Scientist: The target is an actinomycete protein with a LuxR-type helix-turn-helix domain. Our binder is a nanobody, and both chains are numbered sequentially, without antibody numbering conventions.

Target: MRIGRPVTSTLTPRELEVAELIAEGLSNPQIAVRLLIAKRTVDAHVRNILAKGGLASRTQVAAWFAERTQWADA

Starting nanobody: QVQLQESGGGLVQAGDSLRLSCAASGRTSSVYAMGWFRQAPGKEREFVAGILRVSGSTHYADFVKGRFTISRDNVKNTVYLQMNSLKPEDTAVYYCAALSPGGGGSFNSPGVYWGQGTQVTVSS

Predicted complex (target, then binder):
Amino acid sequence: MRIGRPVTSTLTPRELEVAELIAEGLSNPQIAVRLLIAKRTVDAHVRNILAKGGLASRTQVAAWFAERTQWADA
Amino acid sequence: QVQLQESGGGLVQAGDSLRLSCAASGRTSSVYAMGWFRQAPGKEREFVAGILRVSGSTHYADFVKGRFTISRDNVKNTVYLQMNSLKPEDTAVYYCAALSPGGGGSFNSPGVYWGQGTQVTVSS
């Protein structure tokens, strides 16, 4: 059963990478180092993820990503 | 949009090892996780192992108990399942799976792509 409103946009490949690293507990500076991009670029990706997902916080991004990667009975 | 091709299955003896491969092709840039499931005759498909694209974090079903290892080659878009110390109860069709945002997908609706499966048979 679907919960919440559908969104019309999808995360880009880079935004998915950032979302994954948020879920792993990395800060924006740590993500920037890991992905070899400027911190300000990571900041923009995080804003876009929040907007596209209708999310208010990094904690919600982490929960969202964990839910989509749940492996049954893991 | 994403095609998965498994290989490496076969007939082996208990205690043997096998390495399964799954090559992904098509629109793979949005695949954020890949993994393996298995299905024995008359049983439900069950999770075996999964790996995340960027962090490389792995997750295993409890029955694996350190016998299997999942790994990934991001350049080749290929995941591997190294299966050691195989037991007759590991006999199943092994399916590769890839997680990606679905075609008309919402933010909350991941797409799952499946391979056609490769048979692993372990005799005692």

Where is the site?

Colleague: It spans the target's helix from P13 to E24, helical residues around K52 and W64 to T69, and the loops holding T10 and W71. All structures and outcomes here are computed predictions of the interface, not measurements.

Scientist: Binder S55, in CDR2, hydrogen-bonds to target E20 and touches E24, while P101, in CDR3, rests on target T10 and L16. Is S55N+P101Q good or bad for binding?

Colleague: Very bad, by prediction. The variant cannot be placed reliably. Either larger side chain might disturb a close fit.

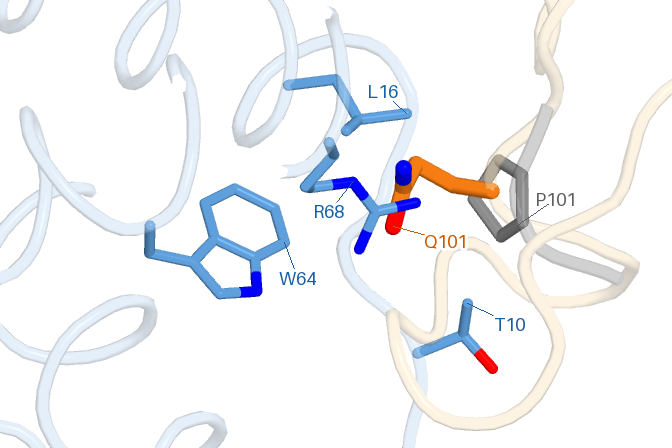
P101Q overlaid on the earlier pose near T10 and L16, with the old side chain gray, the new orange and target residues blue. Dashes in these pictures mark polar contacts in a single prediction; the text counts only contacts that most of the models share.

Scientist: G111, in CDR3, has no consistent target contact. Is G111A favourable?

Colleague: Yes, it is predicted to help, and joins the working design. Alanine makes no steady contact either, so it may act by stiffening the loop.

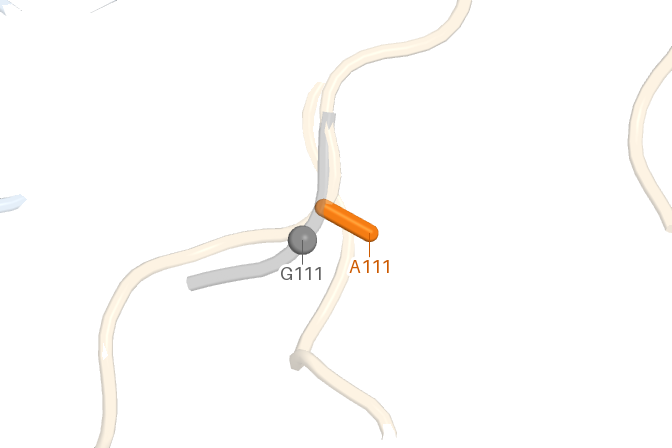
G111A, with no target residue close enough to draw.

Scientist: G105, in CDR3, grazes target S9 and T10. Does G105W bind more tightly than the working design?

Colleague: No, predicted binding is weaker. The tryptophan reaches target R5 and P6, and binder N108 gains a hydrogen bond to target W64. Losing glycine's flexibility may outweigh those gains.

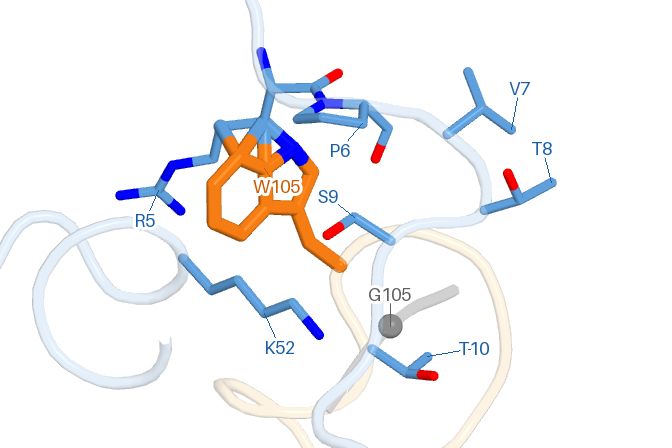
G105W beside target R5 through T10.

Scientist: Y32, in CDR1, lies against target F65, R68 and T69, hydrogen-bonding to R68's backbone. S106, in CDR3, touches target T10 and hydrogen-bonds to L11's backbone. Does Y32R+S106A favour binding or disfavour it?

Colleague: The predictions strongly disfavour it, and give no dependable pose. Arginine may repel target R68, and alanine lacks serine's hydroxyl; either could be responsible.

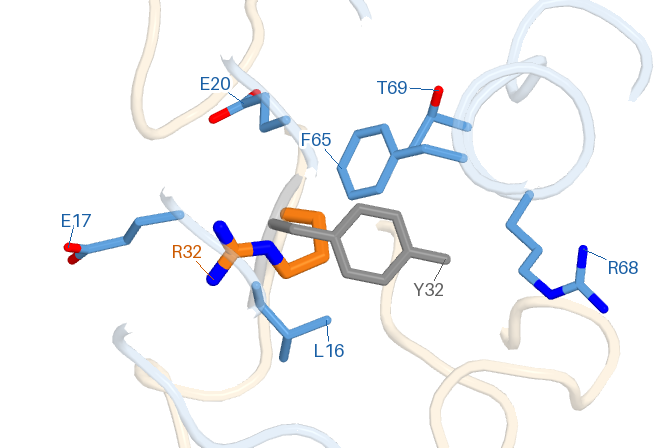
Y32R near target F65, R68 and T69.

Scientist: In CDR3, L99 contacts target W71, and V112 has no steady partner. Does L99Y+V112I bring stronger binding?

Colleague: Yes, stronger binding is predicted, so both are kept. Y99 still meets W71, and binder H59 joins it as F37 lets go. Aromatic packing may suit that tryptophan, although I112, still without steady contact, could also contribute.

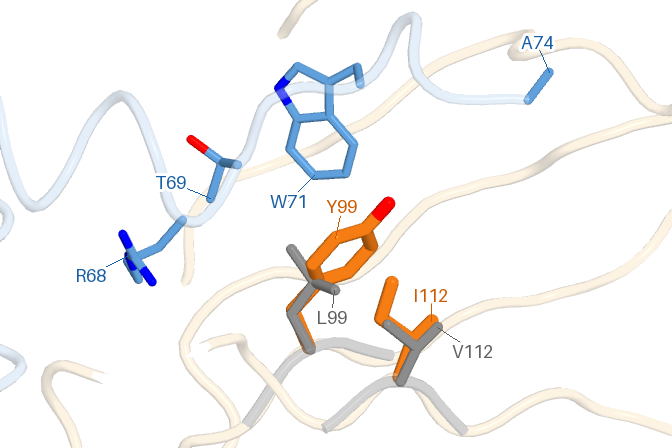
L99Y+V112I with target R68, T69, W71 and A74.

Scientist: A33, in CDR1, also leans on target W71. If the working design acquires A33G, which way does binding move?

Colleague: Sharply downward, in the model. Glycine hardly reaches W71, and binder Y32 loses target R68 and T69, despite gains elsewhere. Removing the methyl probably leaves a gap beside the tryptophan.

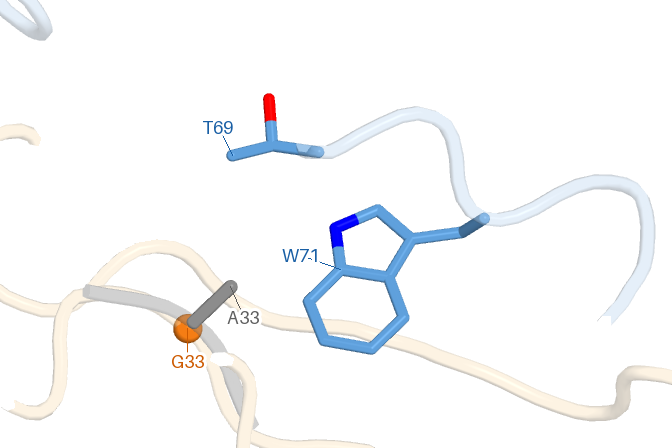
A33G beside target T69 and W71.

Scientist: Binder Y99 sits against target W71. Good or bad for binding: Y99N?

Colleague: Predicted to be very bad, with no trustworthy placement. Small, polar asparagine probably cannot cover the tryptophan as tyrosine or leucine can.

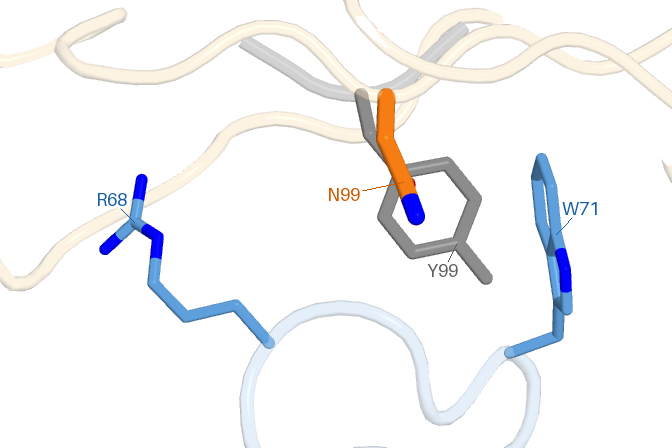
Y99N near target R68 and W71.

Scientist: Besides that Y99 contact, CDR3's F107 nestles among target L11, K52, G53 and W64. Would Y99L+F107N be favourable?

Colleague: No, it is modelled as highly unfavourable. L99 keeps W71, but N107 only brushes target T10 and R68, and binder S106 loses its backbone bond to target S9. Vacating the largely hydrophobic pocket is the likely cost, though the reversion at 99 may add to it.

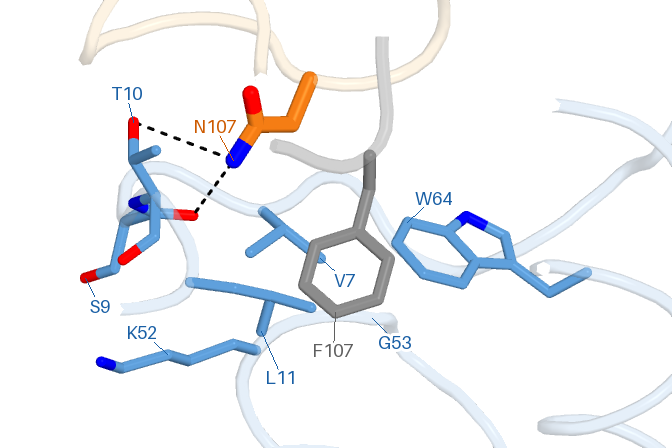
F107N with target L11, K52, G53 and W64.

Scientist: S29, in CDR1, touches target P13. Does S29N bind more tightly?

Colleague: No, predicted binding is essentially unchanged, so serine stays. Asparagine also touches P13, suggesting this peripheral spot accepts either.

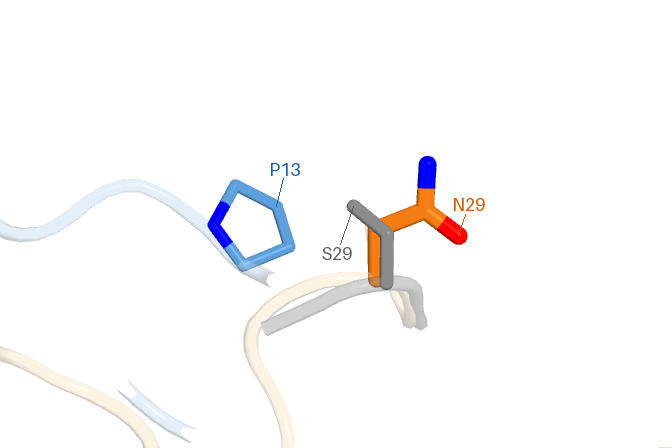
S29N beside target P13.

Scientist: L52, in CDR2, rests against target E20 and T69. Does L52I favour binding or disfavour it?

Colleague: It is strongly disfavoured in the model, which finds no convincing pose. Isoleucine branches nearer the backbone, so shape probably matters as well as hydrophobicity.

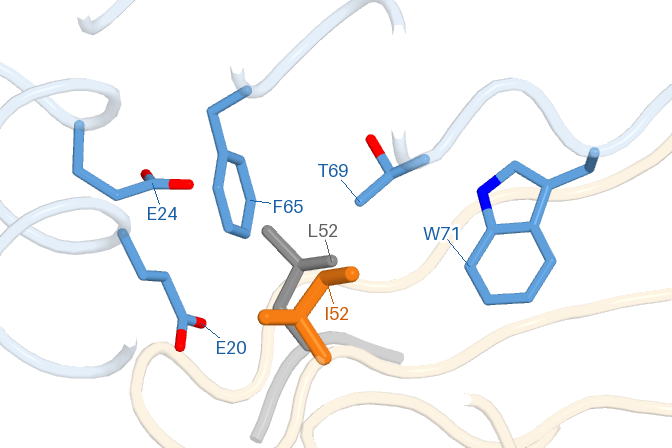
L52I among target E20, F65, T69 and W71.

Scientist: M34, in CDR1, skims target W71. Binder S55 hydrogen-bonds to target E20 and R34 and touches E24. Does M34I+S55D strengthen binding?

Colleague: No, predicted binding weakens greatly, and the pose becomes uncertain. Aspartate beside two glutamates would be expected to repel, although isoleucine might separately disturb the nanobody's core.

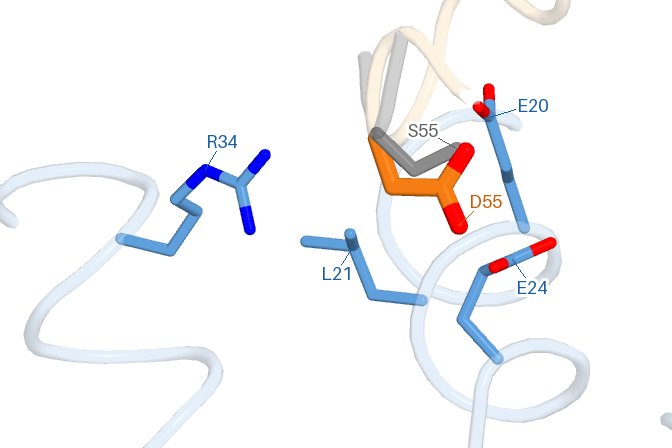
S55D overlaid on the earlier pose near target E20, E24 and R34.

Scientist: G104, in CDR3, lightly brushes target V7 and T8. Where would G104Y move binding?

Colleague: Downward, the predictions say. Tyrosine finds no stable partner, and binder S106 loses its hydrogen bonds to target S9 and L11. The loop probably needs glycine's freedom to seat that serine.

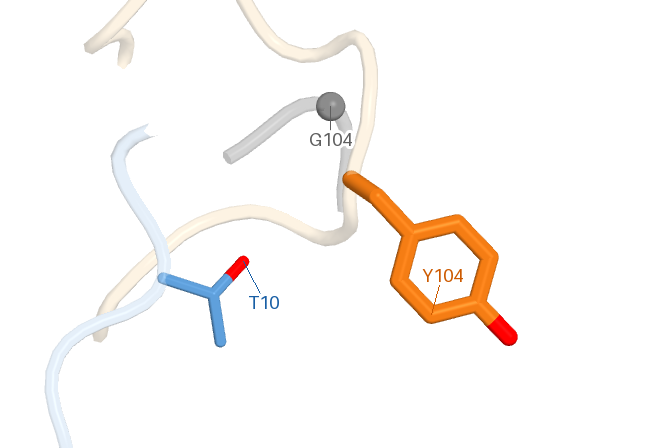
G104Y near target T10.

Scientist: V54, in CDR2, contacts target E17, E20 and L21, with backbone bonds to E20 and R34. Binder F107 fills the pocket by target W64. Is V54W+F107I good or bad?

Colleague: Very bad, as modelled, with no reliable arrangement emerging. Tryptophan may crowd the helix, or isoleucine may underfill the pocket.

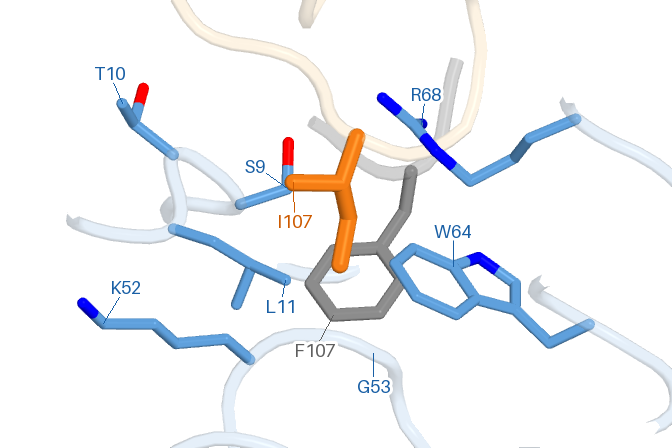
F107I with target L11, K52, G53 and W64.

Scientist: R53, in CDR2, forms a salt bridge with target E17, and binder G105 grazes target T8 to T10. Is R53F+G105V a favourable change?

Colleague: No, a large loss is predicted. F53 gives up the salt bridge and scarcely meets target E20. V105 remains marginal, while binder S106 loses its bond to target S9. Lost charge pairing and loop strain are both plausible.

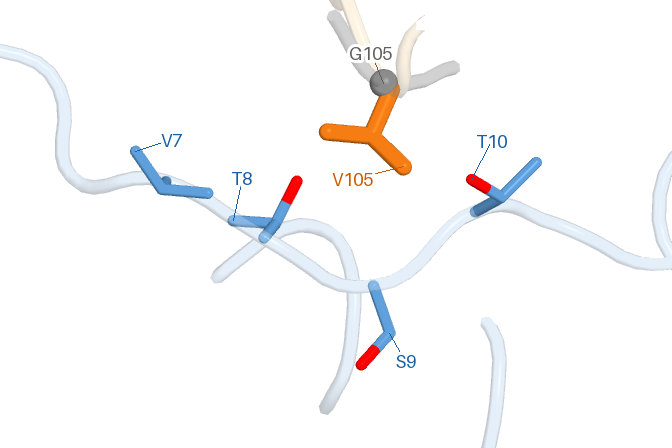
G105V beside target V7 through T10.

Scientist: In CDR1, A33 contacts target W71, which G35 only just reaches. Does A33G+G35A bind more tightly?

Colleague: Yes, tighter binding is predicted, and both substitutions carry forward. G33 withdraws from W71, while A35 and binder L52 now press against it. Binder R45 gains a hydrogen bond to target D73's backbone, though Y32 loses its bond to R68. Since A33G alone fares so poorly, G35A makes the difference, probably by supplying a better-placed methyl.

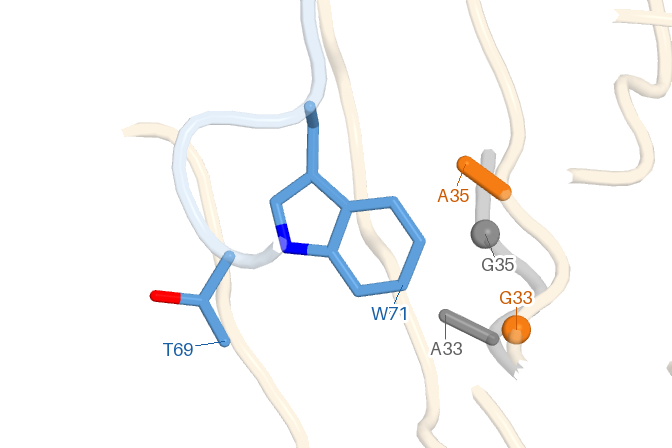
A33G+G35A beside target T69 and W71.

Scientist: Binder Y32 now lies on target L16, F65 and R68. Does Y32N favour binding or disfavour it?

Colleague: The model strongly disfavours it. Asparagine keeps L16 and F65 but loses R68, and binder R45's bond to target D73's backbone disappears. A small amide probably covers this patch poorly.

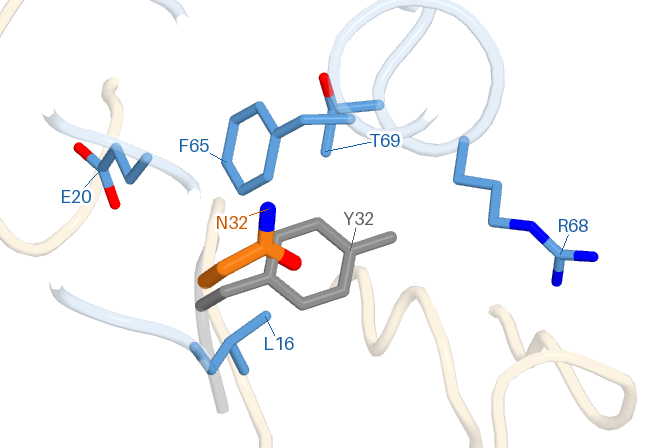
Y32N near target L16, F65 and R68.

Scientist: Take that same Y32, plus CDR2's H59, which touches target T69 and hydrogen-bonds to W71. Does Y32F+H59Q bring stronger binding?

Colleague: No, predicted binding is far weaker. F32 keeps tyrosine's partners and adds T69. Q59 still touches W71 but loses the hydrogen bond and T69, and binder R45's backbone contact with target D73 goes too. That points toward histidine's loss, without clearing tyrosine's missing hydroxyl.

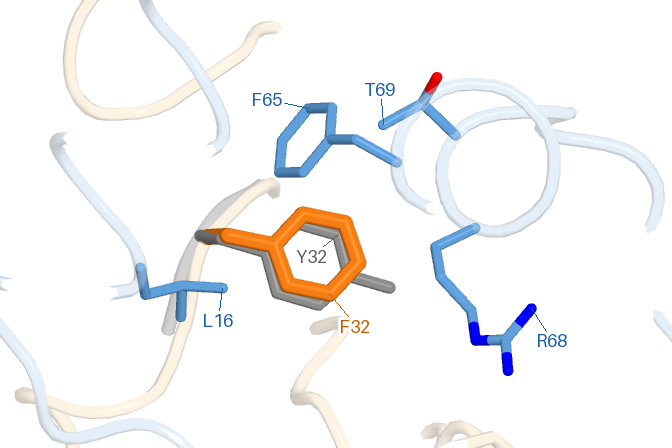
Y32F near target L16, F65, R68 and T69.

Scientist: Binder S29 touches target P13, and G103, in CDR3, has no regular contact. Which way would S29N+G103P move binding?

Colleague: Probably nowhere; the prediction stays flat, and neither is kept. N29 only grazes P13 and P103 finds no steady partner, so both positions seem tolerant.

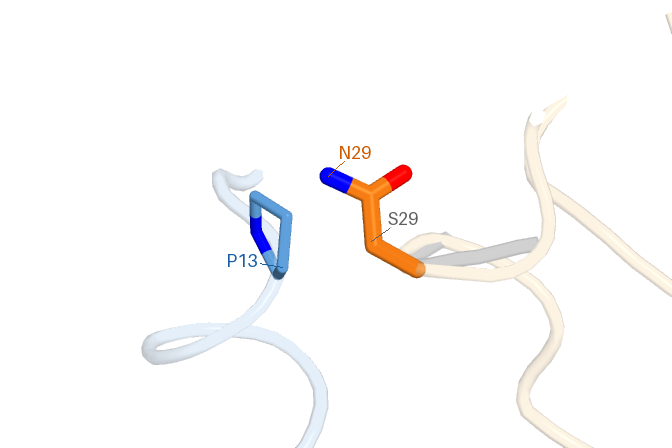
S29N next to target P13.

Scientist: Which design comes out best overall?

Colleague: The one carrying A33G+G35A+L99Y+G111A+V112I. Its predicted binding is far better than the start's, with moderate confidence in the interface.

Its sequence: QVQLQESGGGLVQAGDSLRLSCAASGRTSSVYGMAWFRQAPGKEREFVAGILRVSGSTHYADFVKGRFTISRDNVKNTVYLQMNSLKPEDTAVYYCAAYSPGGGGSFNSPAIYWGQGTQVTVSS

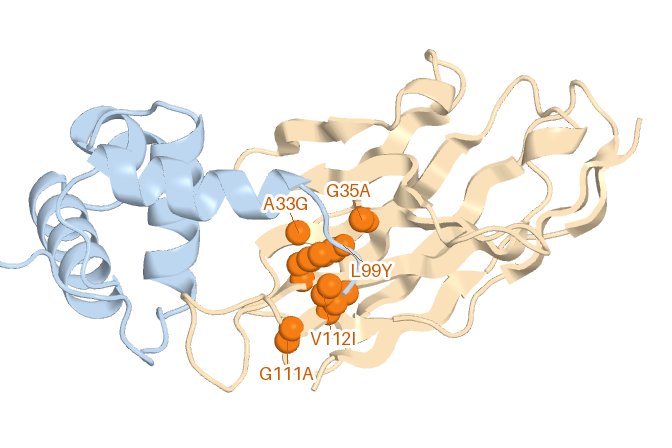
The whole final complex, with the target pale blue, the binder pale orange and changed side chains as orange spheres.

Scientist: So what does this target want from a binder?

Colleague: The predictions favour enclosing target W71 with binder A35, F47, L52, H59 and Y99, combining a well-placed methyl with larger hydrophobic and aromatic groups. They favour tyrosine at 32 over target L16, F65 and R68, and phenylalanine at 107 in the pocket by target L11 and W64.

Along the acidic helix, they favour binder R53 pairing with target E17, compact V54, and serines at 55 and 57 bonding to target E20 and E24. Binder S106 holds the target backbone at S9 and L11, and R45 pairs with target D73. Several of these preferences rest on contacts or paired substitutions, so they are less certain.

The predictions argue against bulk at binder 104 and 105, isoleucine at 52, small polar replacements for the interface aromatics, and removing the methyl at 33 without adding one at 35. Placing like charges together, as at 32 or 55, also looks best avoided.